# Varying a minibinder against bacterial flavodoxin

The target is bacterial flavodoxin: MYVVYWSATGNTEAMANAVGEGIGADAKVVPVSEVSVADVKGEDKLALGCPAMGAEVIEEEEMEPFIAELEGCCSGKKLVLFGSYDWGDGEWMRSWKDRMEAAGAVIVEEPVICNNEPDDAGLAQCKALGEALANA

Starting binder: GNYYRETTEFIIEFRGFYFLLTIIREPKMVHLRASYIVFEGGIPVILKSSRYVFKNDKPKDFYYSRLEKMVEFMADKLEEAENQ

Predicted complex (target, then binder):
């Protein structure tokens, strides 16, 4: 089960690792630059992570192209979403959830967002997110 | 090693707010930061920041277009807070 993420400062990477812990031994925690849509196309379940960039968008060079391609083949997939942000109120995550649902994906749990560096409670929420995905 | 980190910083005023704009260039990546600041005793104090990260293969117009969008977004949020 893939946990695909993009991270600049390590905050979203830490969240991705915690999601992977929640999924368990079958977790494949990989940065988006090291995976293709073809690698995840056959998976029923997927975890996706990306921080808010700039004016509340997902990362533009690596994650956005991956998501745009995934939209063509994610109908019926069970997804969880997560990420960190500096400023704002979670708009990037609400928009990301909406676009995945419009493409036919099933968001099985509310996305987990952390303001800046995830604390112990934030990492515990990420682990619970991974558990929820694994049991979905 | 081959690591370098070149920093350019400048302060602007936009819509009544002050921002410290930072461009950090590294071999593979460029980091843009827009920080809302206030002056306390004539000293700039950063209250909140937003950042944008991309590959170090873009022209300078790209840097400034992204900084402009970040500043506009932050100014919108600050004005909303004043109206609350």
């Amino acid at each position: 089960m893939y946990v695909v993420y993009w991270s600049a400062t390590g905050n979203t990477e830490a969240m991705a690792n915690a999601v992977g812990e929640g999924i368990g031994a079958d977790a494949k925690v990989v940065p988006v630059s090291e995976v293709s849509v073809a690698d995840v196309k056959g998976e029923d379940k997927l975890a996706l992570g990306c921080p808010a960039m700039g004016a509340e968008v997902i990362e533009e060079e690596e994650m956005e192209p991956f998501i745009a391609e995934l939209e063509g083949c994610c109908s019926g997939k069970k997804l969880v979403l997560f990420g960190s942000y500096d400023w704002g109120d979670g708009e990037w995550m609400r928009s990301w959830k909406d676009r995945m649902e419009a493409a036919g994906a099933v968001i099985v749990e509310e996305p987990v967002i952390c303001n800046n560096e995830p604390d112990d409670a934030g990492l515990a929420q990420c682990k619970a997110l991974g558990e929820a995905l694994a049991n979905a | 090693g081959n690591y370098y980190r070149e920093t350019t910083e400048f302060i602007i005023e936009f819509r009544g707010f002050y921002f410290l704009l930072t461009i950090i260039r590294e071999p593979k990546m460029v980091h843009l930061r827009a920080s809302y600041i206030v002056f306390e005793g004539g000293i700039p104090v950063i209250l909140k920041s937003s950042r944008y990260v991309f590959k170090n293969d873009k022209p300078k117009d790209f840097y400034y277009s992204r900084l402009e969008k970040m500043v506009e977004f932050m100014a919108d949020k600050l004005e909303e807070a004043e109206n609350q």

All structures here are computed, and every outcome is a prediction drawn from the modelled interface rather than a measurement.

## Design 1: F73H

The binder's F73 sits on its helix and rests against target A55, E56 and W87. With histidine there, the design comes out ahead in the prediction and becomes the template, the running best on which further changes are made. H73 gives up W87, keeps A55 and E56, and adds a hydrogen bond to E56. A ring that can donate a hydrogen bond probably suits this acidic neighbour better than a nonpolar one.

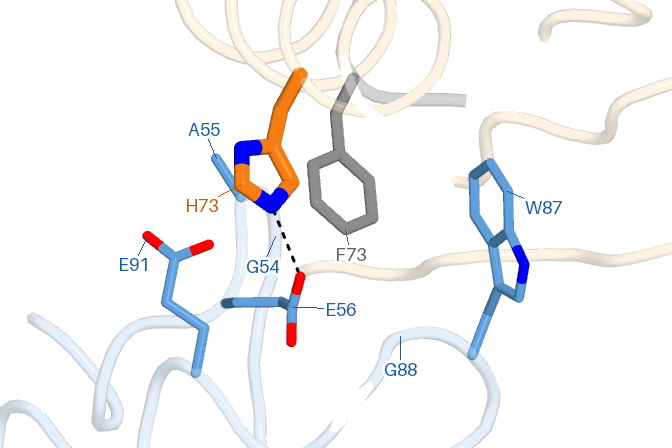
F73H near target A55, E56 and W87, with the old side chain in gray, the new one in orange and target residues in blue. Each close-up shows one of several predicted models, with close polar atoms joined by dashes; some don't hold up in repeat predictions, and the text doesn't count them.

## Design 2: V53S

V53, on the binder's fourth strand, lies against target M53. Changing it to serine is predicted to be damaging, so valine stays. S53 only grazes target W6, A8 and M53, and binder Y52 and F54 lose contacts too. Serine is likely too small and polar to cover this hydrophobic patch.

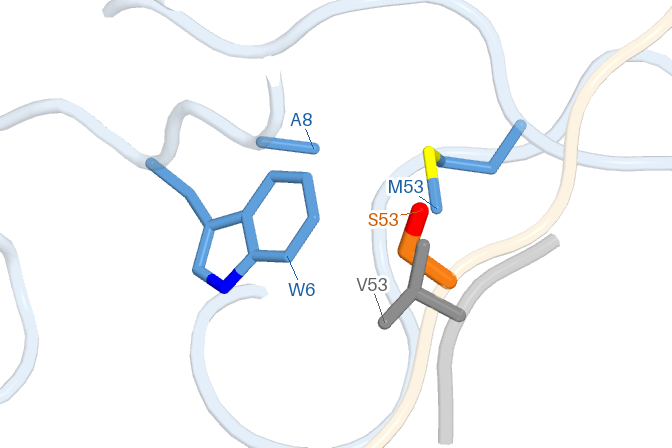
V53S beside target W6, A8 and M53.

## Design 3: S50R+Y52F

On the same strand, S50 hydrogen-bonds to the backbone of target G54, while Y52 touches target M53, G54 and V57. The predicted effect of changing both is strongly negative, and neither change is kept. The model cannot place the new residues reliably. Arginine may crowd the spot where serine meets the target backbone, but its effect cannot be separated from the loss of the tyrosine hydroxyl.

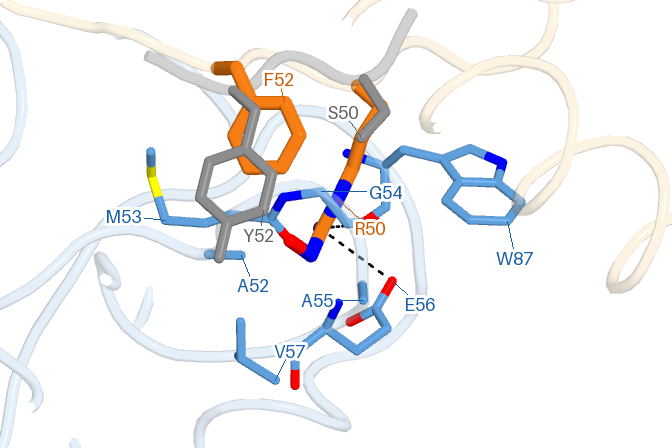
S50R+Y52F with target M53, G54, V57 and W87.

## Design 4: F54H+M74T

The binder's strand residue F54 leans on target E60 and E61, and its helix residue M74 on target W87. This design comes out far behind the template in the prediction. No dependable binding arrangement emerges. Both changes make a packing side chain more polar, and either or both could be responsible.

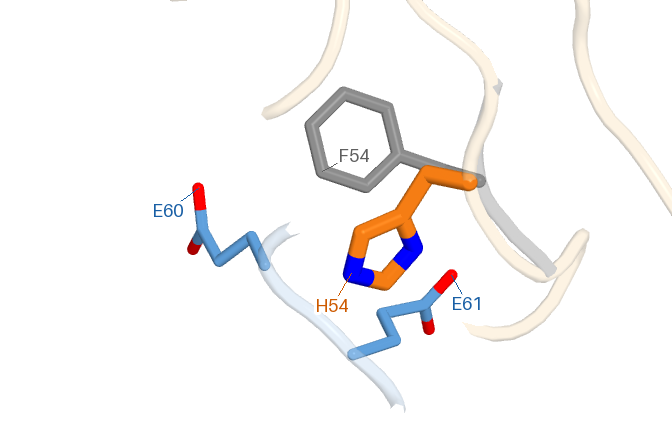
F54H near target E60 and E61, with the variant laid onto the template's pose.

## Design 5: H73V

The template's H73 touches target A55 and E56 and hydrogen-bonds to the latter. Valine is predicted to be damaging, and histidine remains. The new side chain's placement against the target is uncertain, but it cannot form that hydrogen bond. Its branched shape also tends to suit helices poorly, which may add to the cost.

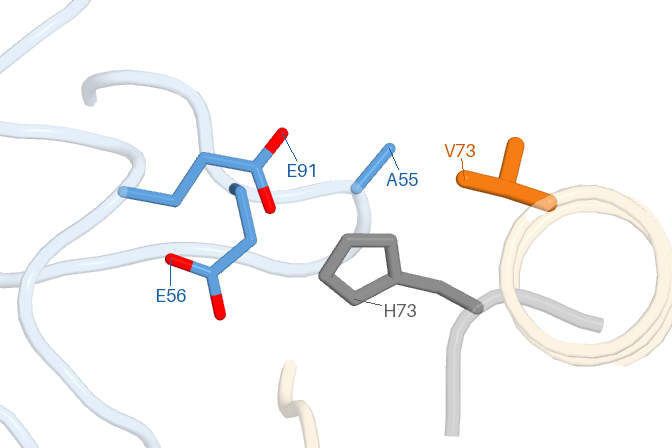
H73V with target A55, E56 and E91.

## Design 6: R51E

The binder's R51 pairs with target G54 through a hydrogen bond between their backbones. Reversing its charge is predicted to be advantageous, and the template now carries F73H+R51E. E51 keeps the backbone bond. Further along the strand, binder K48 gains a salt bridge to target D86 and a hydrogen bond to target N115, although binder Y52 and F54 lose some packing. The benefit appears indirect, perhaps arising from a shift in how the strand sits.

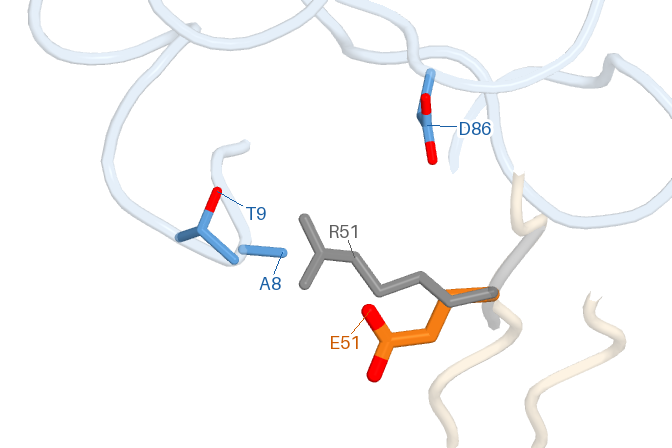
R51E with target A8, T9 and D86.

## Design 7: Y52Q+M74R

In this template, Y52 contacts target G54 and E60, and M74 lies against target W87. The pair of changes has a strongly negative predicted effect and is dropped. The modelled complex is too uncertain to assign new contacts. Losing aromatic and hydrophobic packing is a plausible cause, though the share of each change is unknown.

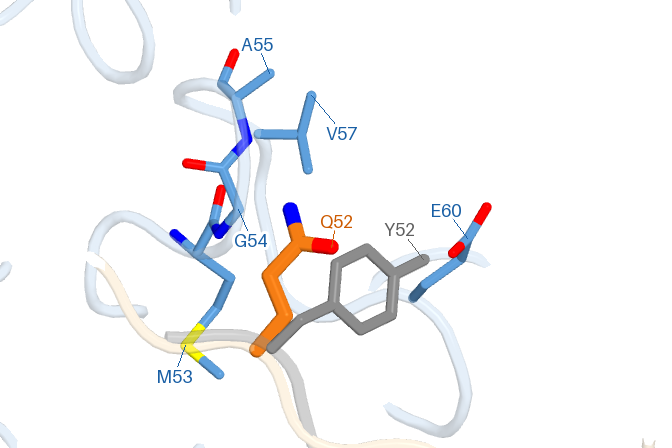
Y52Q overlaid on the template's pose, near target M53, G54, V57 and E60.

## Design 8: H73R

Arginine replaces the binder's H73, which rests on target A55 and hydrogen-bonds to target E56. The design falls far behind in the prediction, leaving the template as it is. A positive charge might seem suited to a nearby glutamate, yet the model settles on no reliable arrangement. The site may need a compact ring more than a long, flexible, charged chain.

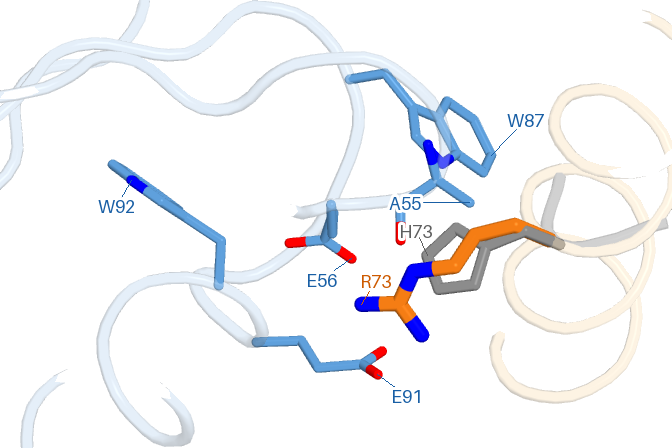
H73R overlaid on the template's pose, near target A55, E56, W87 and E91.

## Design 9: K48Q

On the binder's strand, K48 lies along target D86 and W87, forms a salt bridge with D86 and hydrogen-bonds to target N115. The predicted effect of glutamine is negative, so lysine stays. Q48 touches and hydrogen-bonds to W87 but loses D86 and N115, and binder S49 loses its backbone bonds to the target. The lysine's charge and reach probably help hold this end of the strand in place.

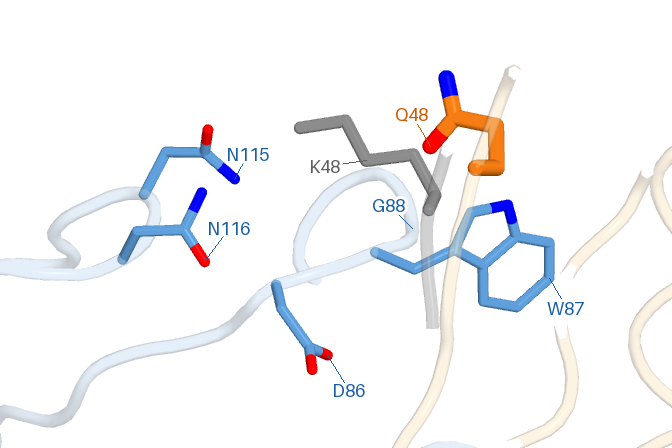
K48Q among target D86, W87 and N115.

## Design 10: F54K

The ring of binder F54 rests on target E61 in the current template. Lysine is predicted to be very damaging and is not carried forward. K54 does form salt bridges with target E60 and E61, but binder K48 and S49 lose hydrogen bonds to the target. Exposed salt bridges often contribute little because water competes for the charges, and here they apparently cannot replace the ring's packing.

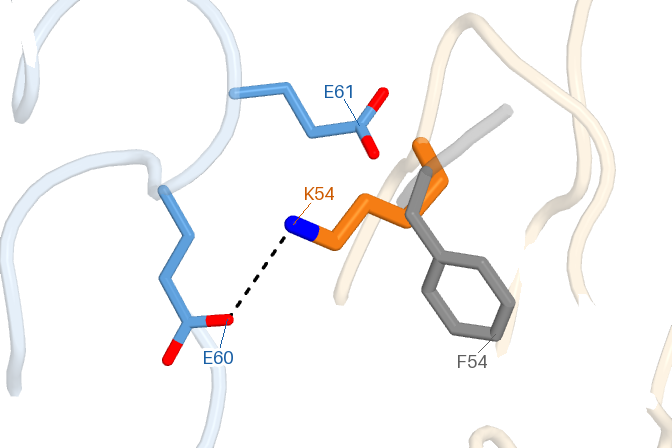
F54K next to target E60 and E61.

## Design 11: H73V

Valine again replaces binder H73, the partner of target A55 and E56, this time in the template containing E51. The design comes out behind in the prediction and is set aside. V73 touches only A55, and binder K48 and S49 also lose contacts. This supports the idea that histidine's value lies in reaching and bonding to E56.

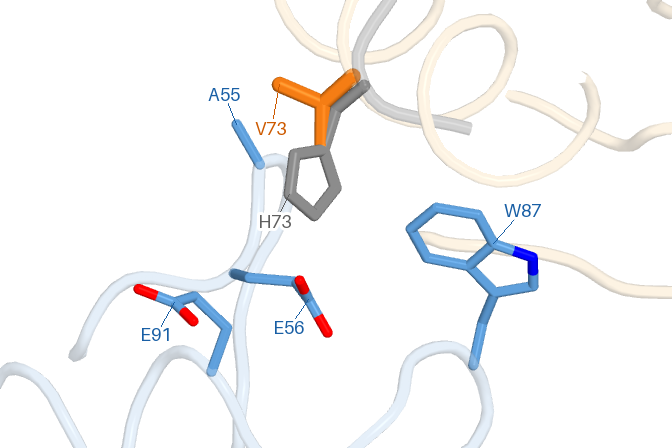
H73V with target A55, E56, W87 and E91.

## Design 12: L78I

L78, on the binder's helix, touches target W87. Its isomer isoleucine has a negative predicted effect, so leucine is retained. I78 makes no lasting contact with the target, and binder K48 loses its links to target D86 and N115. Branching closer to the backbone probably leaves the side chain poorly shaped to reach the tryptophan.

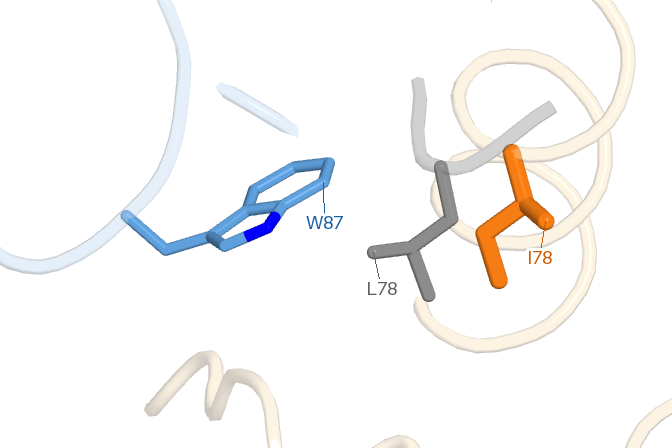
L78I beside target W87.

## Design 13: V53F+K69E

The binder's V53 contacts target M53, while K69 on its helix only brushes target A55. Together, the changes come out far ahead in the prediction, and both enter the template. F53 spreads across target W6, A8 and M53, and its neighbours Y52 and F54 regain packing, whereas E69 still hardly meets the target. Fuller coverage of the hydrophobic patch is a likely explanation, but neither change is tried alone, so the gain belongs to the pair.

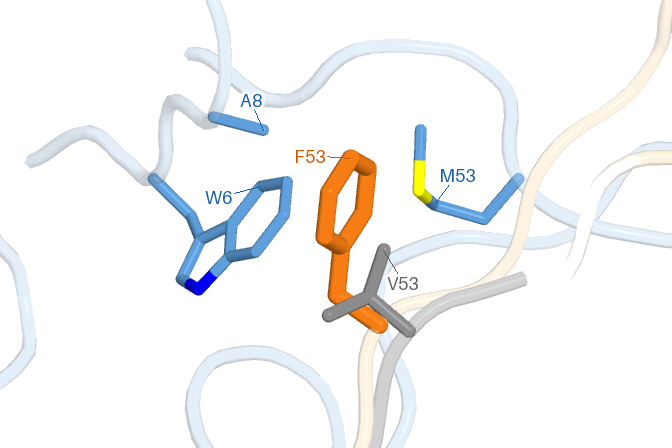
V53F with target W6, A8 and M53.

## Design 14: F53T

Threonine replaces the binder's F53, which covers target W6, A8 and M53, while E69 stays in place. The predicted effect is strongly negative, and phenylalanine is kept. T53 makes only glancing contact with target M53, E59 and E61. As with serine, a small polar side chain seems unable to fill the site. This points to an important role for F53 without revealing what E69 contributes.

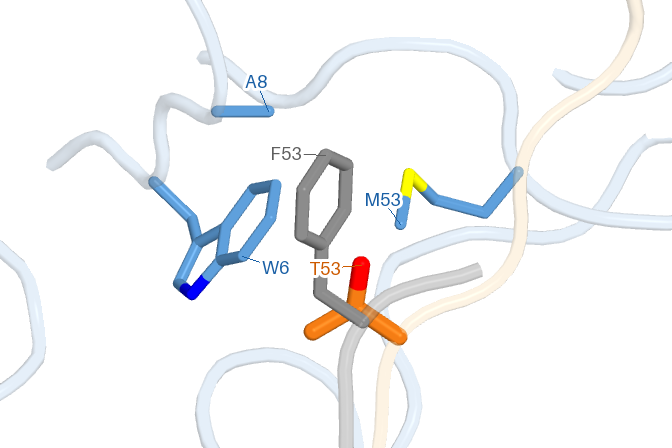
F53T with target W6, A8 and M53.

## Design 15: Y52K

The binder's Y52 now lies over target M53 and G54. Lysine here is predicted to be highly damaging, so the template is unchanged. K52 keeps both contacts and adds a salt bridge to target E60, so the contacts do not explain the result. A broad, rigid ring may support the interface in a way that a flexible chain cannot.

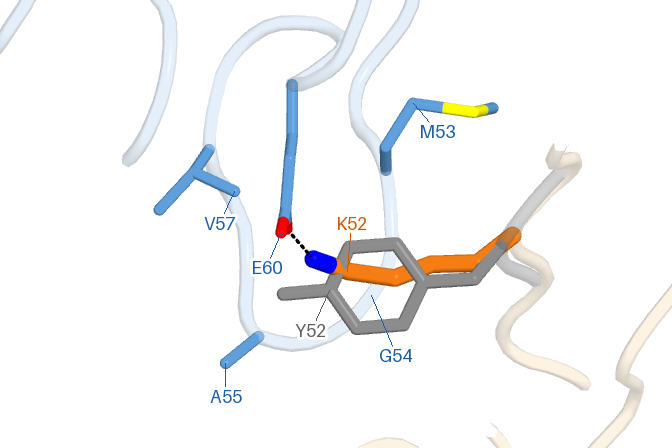
Y52K near target M53, G54 and E60.

## Design 16: F54D

In the template, F54 rests against target E60 and E61. Aspartate puts the design far behind in the prediction and is discarded. D54 loses that packing and brings a negative charge close to E61, while binder S50 and Y52 lose packing as well. Repulsion probably contributes, but lysine also fares badly here, which suggests that losing the ring is the shared problem.

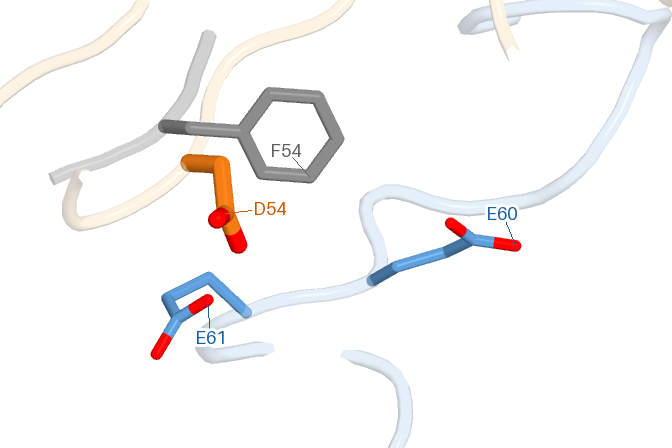
F54D next to target E60 and E61.

## Design 17: S49V

The binder's S49 uses its backbone to hydrogen-bond with target D86 and W87. The predicted effect of valine is strongly negative, and serine stays. V49 only skims those residues, and neighbouring K48 loses its hold on target D86 and N115. A bulkier side chain may keep the backbones apart, so even a position that binds through its main chain can be sensitive to change.

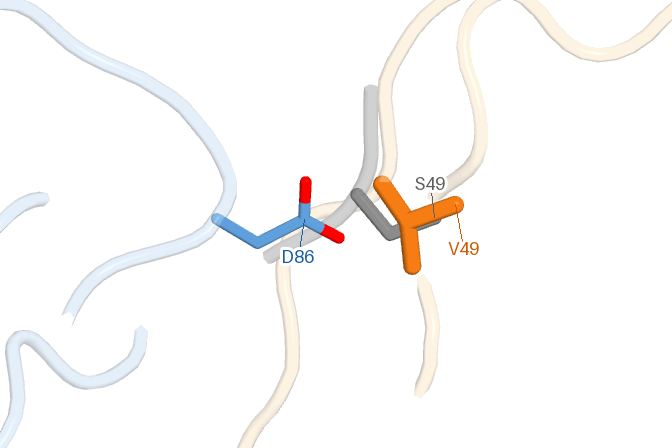
S49V beside target D86.

## The resulting design: R51E+V53F+K69E+F73H

Design 13 is the best of the series. It comes out far ahead of the starting binder in the prediction, and its interface is modelled with confidence.

Its sequence is: GNYYRETTEFIIEFRGFYFLLTIIREPKMVHLRASYIVFEGGIPVILKSSEYFFKNDKPKDFYYSRLEEMVEHMADKLEEAENQ

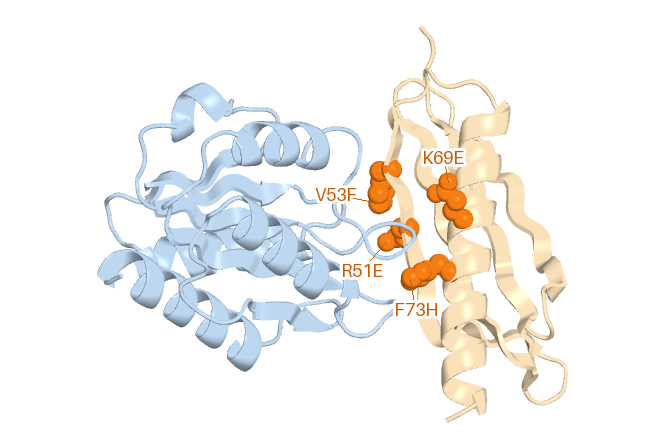
The whole final complex, with the target in pale blue, the binder in pale orange and the side chains of R51E+V53F+K69E+F73H as orange spheres.

## What this target wants from a binder

The predictions favor a binder strand held close to the target's loops. Binder K48 reaches target D86 and N115, the small S49 allows backbone bonds to D86 and W87, and binder S50 and E51 bond to the backbone of target G54. Glutamate is preferred to arginine at position 51, apparently for indirect reasons. Aromatic side chains are favored next along the strand: Y52 over target M53 and G54, F53 on target W6, A8 and M53, and F54 against target E60 and E61.

On the binder's helix, the predictions favor histidine at 73 for its hydrogen bond to target E56, with M74, K77 and L78 gathered around target W87. Binder K58, R66 and K77 form modelled salt bridges to target E61, E60 and E91, respectively, though these positions are not varied.

The predictions argue against small polar residues at binder position 53, glutamine at 48, arginine at 73, and side chains that branch near the backbone at 49, 73 or 78. They also disfavor trading the rings at 52 and 54 for charges, even when the acidic target surface offers a new salt bridge.